Tuning a nanobody against a fructose PTS IIA subunit

The target is subunit IIA of a fructose PTS transporter from Lachnospiraceae, or possibly one domain of it. Its sequence is: MLPMINRNCMIRENEPLNKAEIIEKMVNVFHTEGYLNDRDLFHKDILAREEVFSTYIGYGIGLPHGKSDAVKDAGIAVAKLKHPVTWNEASGESVDLILMIAVKAGEGNDLHLQVISKLSRLLMHEDFRDQLKNGDLDELHAVLTEKLS

The site includes the target's helical residues Arg49, Val52, Leu113, Ile116, Ser117, Ser120, Arg121 and Met124, along with His65 on a strand and Phe53, Ile57 and Leu63 in loops.

The starting binder is this nanobody: QVQLVESGGGLVQAGGSLRLSCAASGRTSGLKEVGWFRQAQGKEREFVATISWSGGRTYYTNSVKGRFTISRDDATNTVYLQMNSLKPEDTAIYYCAAALMNLPDAKEFLVLAHYWGQGTQVTVSS

Computed backbone of the complex, before any changes:
């Protein structure tokens, strides 16, 4: 069983991208690292959730997430963006940090809800946000492993 | 950084009315939605109603639609729940909750609401 927090699912993106492009890239990271049974289904499920309302959570942070039959193992992928990406089209709100959350369908709703809720509450703390945004990917991995293991 | 304080609960006979208040204080400029949840003894917390912080959009669970009205007073940063035609099954602790993002449904609101009040008891006697 793959770990929920995997350093190989954490990337820095230096090129300007749009929302669709960075979402696809992060879905591909999950797939390459073995988290998905069906890459296209997971991609579709993430986009479907985003279309209802943006997962912009404030502070330049996006939380795209999906409970999907396509997920083999639960995981969190992270992208740190040099060039902010518009995440809420209606408001123009943009992100420079994205945490994509994959949860296996048929797992209890409790695990999915627990992970998203815990991460959201942690993100309300400035020191936690600073660690994620200002640290390198090894530090980001260490912090997330400590807080969400 | 945001504090929510509920008030207005109490004991009322079936068919009666109560008005709950949720006063928001602190750094409220980032709020996007405020809502009411309730929890009856021995049951899970359930969604009642939400209002966008701008005050334009409201949404209600089916069991309260037509009986409850959520509203916001911009001047006082207070959200109200007017509860009419109360039934014994409305008996619960009512919680105010606030979110920093617009949310598509009650399930997401419950998960992503970051600020919660202490709750206020509503008891409807038959």

Numbering runs sequentially along each chain and follows no antibody scheme. All structures and outcomes here are computed predictions, with nothing measured in a laboratory. Each mutant is made from the current lead, initially the starting nanobody, which the model cannot place on the target with confidence.

The first mutant has isoleucine in place of Leu100, a residue of the binder's CDR3 loop with no reliable contacts as yet. Predicted affinity is about the same. The binding position stays uncertain, and the mutation is dropped.

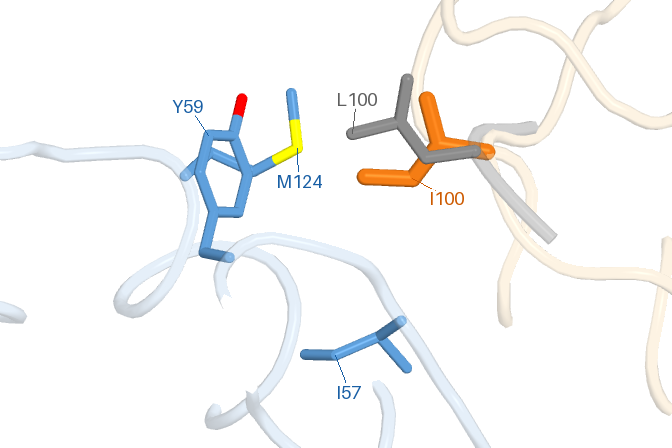
Isoleucine (new, orange) in place of Leu100 (old, gray), with target Ile57, Tyr59 and Met124 (blue). Throughout, dashed lines are the polar contacts of just the one model drawn; the discussion ignores those that don't recur across predictions.

Next come threonine in place of Val111 and valine in place of Leu112, two more CDR3 residues without defined partners. This mutant scores level with the start and is set aside. Both new residues touch target Leu113, Val112 reaches target Ile116, and the backbone of Thr111 hydrogen-bonds to target Ser117, all without evident benefit.

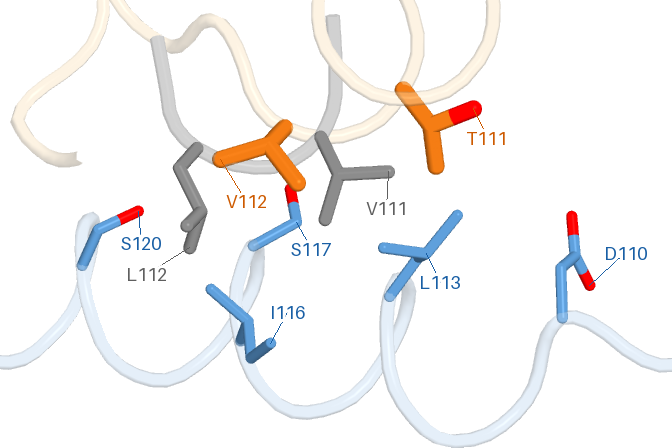
Threonine in place of Val111 and valine in place of Leu112, with target Leu113, Ile116 and Ser117.

Another CDR3 pair puts valine in place of Leu100 and phenylalanine in place of His114, again with no established contacts to lose. By the model, binding is about as likely as before. No convincing placement emerges, so the start remains the current lead.

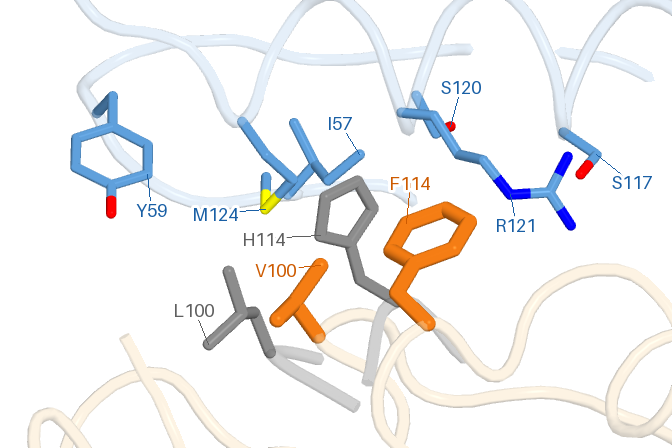
Valine in place of Leu100 and phenylalanine in place of His114, with target Ile57, Ser120 and Met124.

Now consider tyrosine in place of Val111, which still has no defined partner. Predicted affinity rises, making this the current lead. Tyr111 lies against target Asp110, Leu113, Gln114 and Ser117, hydrogen-bonding to Asp110 and, through its backbone, to Ser117. The large ring probably offers an anchoring surface that valine and threonine lack.

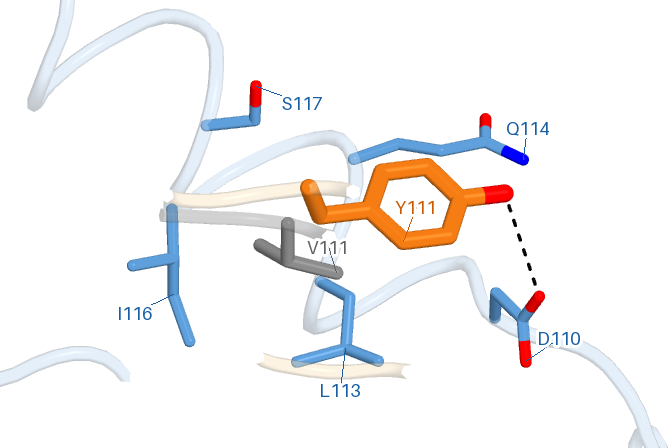
Tyrosine in place of Val111, with target Asp110, Leu113, Gln114 and Ser117.

Tryptophan in place of Tyr111 enlarges that ring and removes the hydroxyl from the residue bonded to target Asp110. The mutant scores above the current lead and replaces it. Trp111 sits among target His65, Val103, Leu113 and Ile116, a largely hydrophobic patch that plausibly suits an indole. The wider interface changes too: binder Leu100, Met101 and Asn102 gain contacts with target Ile57, His65 and Arg49 respectively, while the losses include a salt bridge from binder Lys32 to target Glu93.

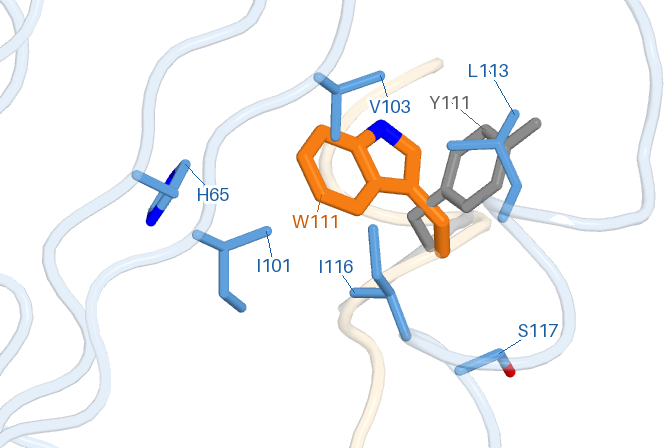
Tryptophan in place of Tyr111, with the old binder overlaid on the new pose, beside target His65, Val103, Leu113 and Ile116.

In CDR2, arginine goes in place of Ser54, which has no consistent contact with the target. Predicted affinity hardly moves, and serine stays. The arginine finds no partner either, and binder Leu100 loses touch with target Ile57 at no apparent cost.

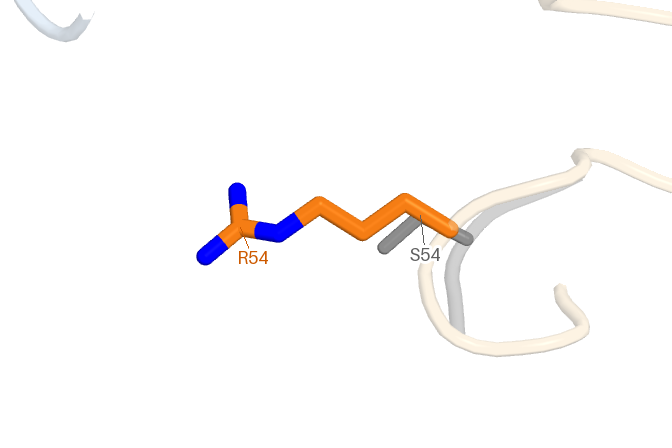
Arginine in place of Ser54, with no target residue near enough to draw.

Back in CDR3, tryptophan in place of Leu103 alters a residue that only grazes target Arg49. By the model, this mutant is far less likely to bind, and it is discarded. It can no longer be docked reliably. Perhaps the bulky ring crowds the interface or distorts the loop, though leucine's faint contact does not explain so large an effect.

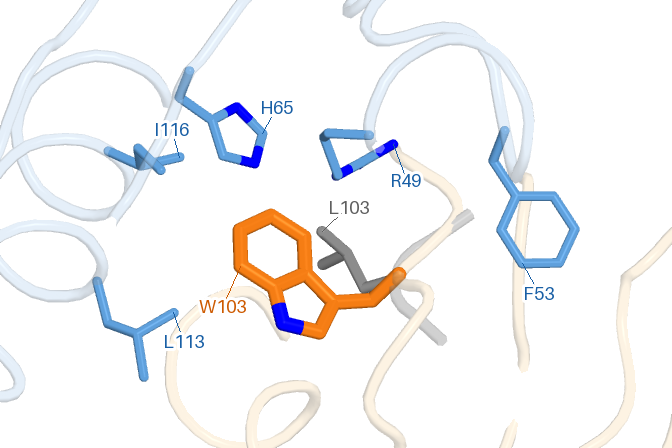
Tryptophan in place of Leu103, with target Arg49, Phe53 and His65.

Next door, alanine goes in place of Pro104, whose ring rests on target Val52 and Phe53. The mutant roughly ties with the current lead and is not kept. Ala104 leans on target Arg49 instead, suggesting that the loop can manage without proline's rigidity.

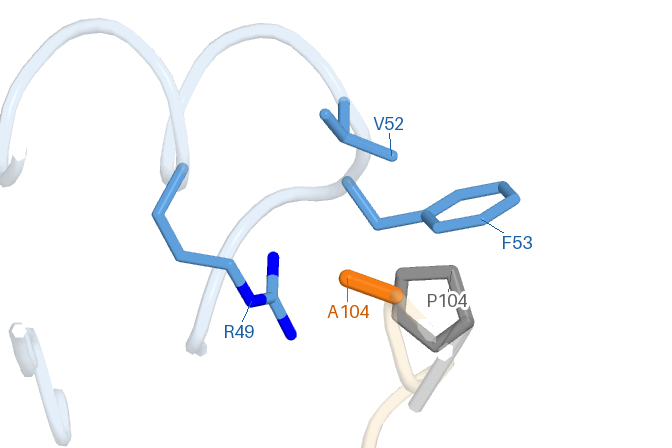
Alanine in place of Pro104, with target Arg49, Val52 and Phe53.

The following mutant combines isoleucine in place of Leu100, which touches target Ile57 and Met124, with glutamine in place of Leu112, which touches target His65. Predicted affinity falls sharply, so both leucines stay. The model finds no dependable placement. Burying a polar amide at 112 may be costly, but isoleucine could also be responsible, since its earlier neutral result came in a design with no settled interface to disrupt.

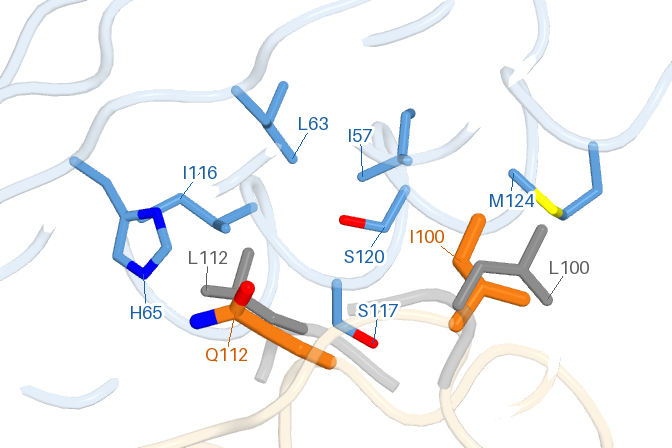
Isoleucine in place of Leu100 and glutamine in place of Leu112, with target Ile57, His65 and Met124.

Methionine in place of Leu112 changes that same neighbor of target His65 on its own. The prediction is essentially unchanged, and the current lead holds. Met112 keeps the contact and extends to target Leu63 and Ile101. A flexible hydrophobic chain apparently fits, though its extra reach earns nothing.

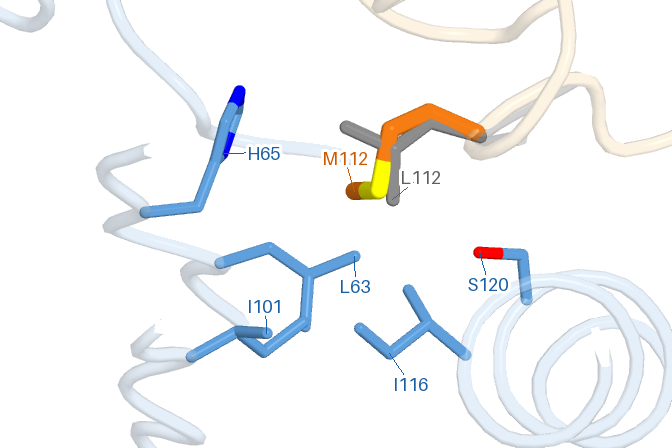
Methionine in place of Leu112, with target Leu63, His65 and Ile101.

Now take tyrosine in place of Trp111 together with asparagine in place of His114. The tryptophan occupies the patch around target Leu113, and the histidine lies against target Ile57, Ser120 and Met124. The pair scores above the current lead and is carried forward. Tyr111 retains target Leu113 and Ile116, while Asn114 touches target Met124 and hydrogen-bonds to the backbone of target Ser120. This mutant differs from the earlier tyrosine lead only at 114, so asparagine deserves credit, probably for that hydrogen bond.

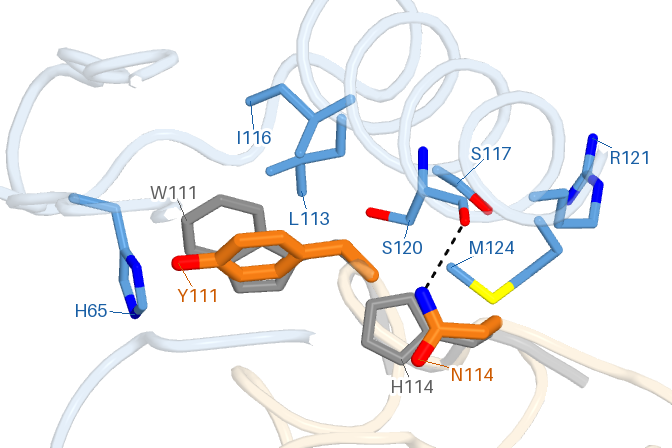
Tyrosine in place of Trp111 and asparagine in place of His114, with target Leu113, Ile116, Ser120 and Met124.

Arginine in place of the noncontacting Ser54 returns, joined by valine in place of Ala113, a CDR3 residue that brushes target Ser120 and Arg121. Predicted affinity falls, and the pair is dropped. Neither new residue holds a contact. Binder Pro104 and Leu112 separate from target Phe53 and His65, although the Lys32 salt bridge re-forms. Since the arginine alone was neutral earlier, valine is the likelier cause, perhaps by nudging the loop.

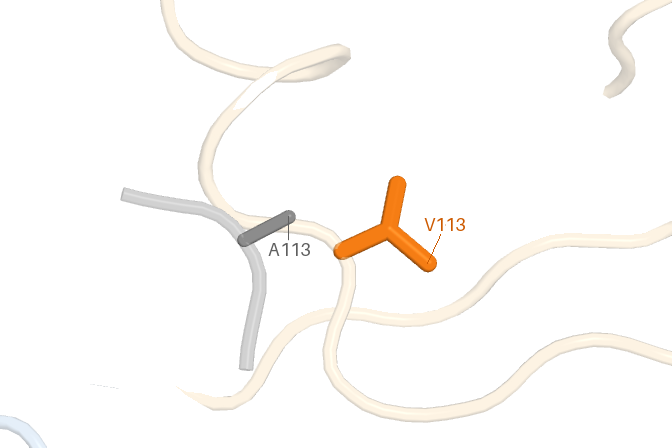
Valine in place of Ala113, with no target residue within drawing range.

Another mutant has arginine in place of both Gly30, in CDR1, and Ser54. Neither old residue steadily touches the target. By the model it is more likely to bind, and it becomes the current lead. Arg30 skims target Gly58 and Tyr59, Arg54 remains unpartnered, and binder Lys107 no longer sits close to target Lys67. Less repulsion between those lysines may help, but the contacts offer no firm explanation, and Arg30 is untested alone.

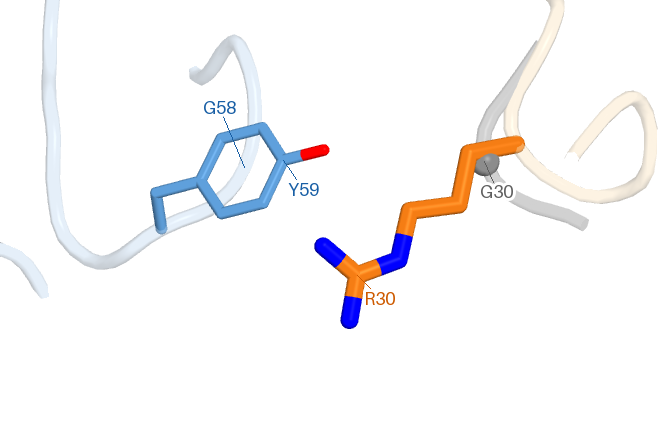
Arginine in place of Gly30, with target Gly58 and Tyr59.

Alanine in place of Leu103 is then paired with valine in place of Ala113. The old residues make only glancing contacts, the first with target Arg49 and the second with target Ser120 and Arg121. The mutant scores below the current lead and is not kept. The nanobody shifts, with Ala103 grazing target Phe53 and the backbone of Val113 hydrogen-bonding to target Arg121. Binder Leu100 and Glu108 lose their packing against target Met124 and Arg49, a plausible cost that either mutation could cause.

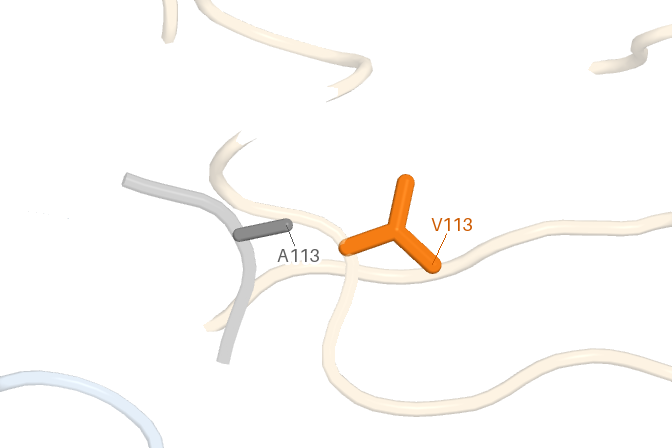
Valine in place of Ala113, shown without target residues because none is close enough.

Isoleucine in place of Leu112 moves a methyl branch on the side chain beside target His65. Predicted affinity falls steeply, so leucine stays. Ile112 meets target Ile116 instead and the nanobody shifts. Binder Leu100 leaves target Met124, and target Arg49 loses its hydrogen bond with binder Asn102 and its packing with binder Glu108. Because methionine is tolerated, branching next to the backbone is the likely problem. Valine shares that branching, but was tried only before there was a stable fit to lose.

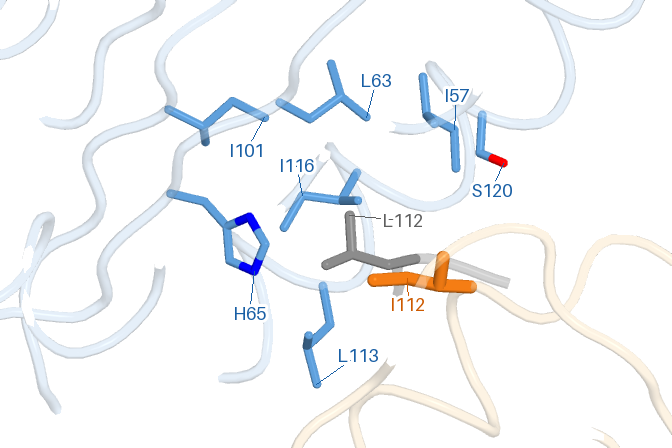
Isoleucine in place of Leu112, with target Leu63, His65 and Ile116.

The best design overall carries arginine in place of Gly30 and Ser54, tyrosine in place of Val111, and asparagine in place of His114. It scores far above the start, with a moderately confident predicted interface. Its sequence is: QVQLVESGGGLVQAGGSLRLSCAASGRTSRLKEVGWFRQAQGKEREFVATISWRGGRTYYTNSVKGRFTISRDDATNTVYLQMNSLKPEDTAIYYCAAALMNLPDAKEFLYLANYWGQGTQVTVSS

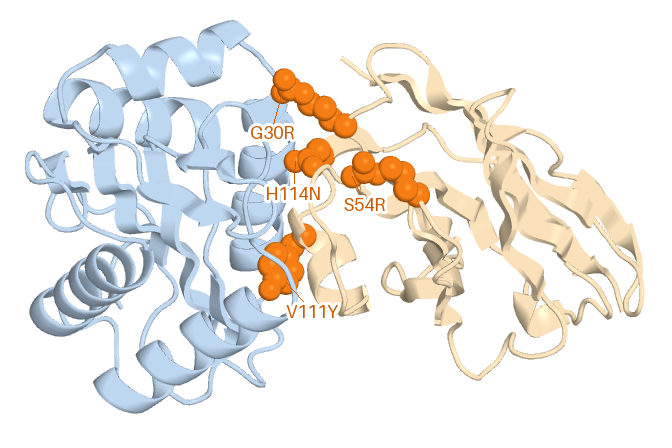
The final complex, with the target pale blue, the binder pale orange and the mutated side chains as orange spheres.

Against this target, the predictions favor an interface carried by CDR3. They prefer an aromatic ring at binder position 111 against target Leu113 and Ile116, leucine or methionine at 112 beside target His65, and asparagine at 114 bonded to the backbone of target Ser120. Around these, binder Leu100 and Met101 cover target Ile57, Asn102 hydrogen-bonds to target Arg49, and Glu108 forms a salt bridge with that arginine, although positions 101, 102 and 108 were never varied. The binder's arginines at 30 and 54 are favored as a pair, for unclear reasons. The predictions argue against isoleucine at 112 and tryptophan at 103 and, less certainly because they appear only in double mutants, against glutamine at 112 and valine at 113.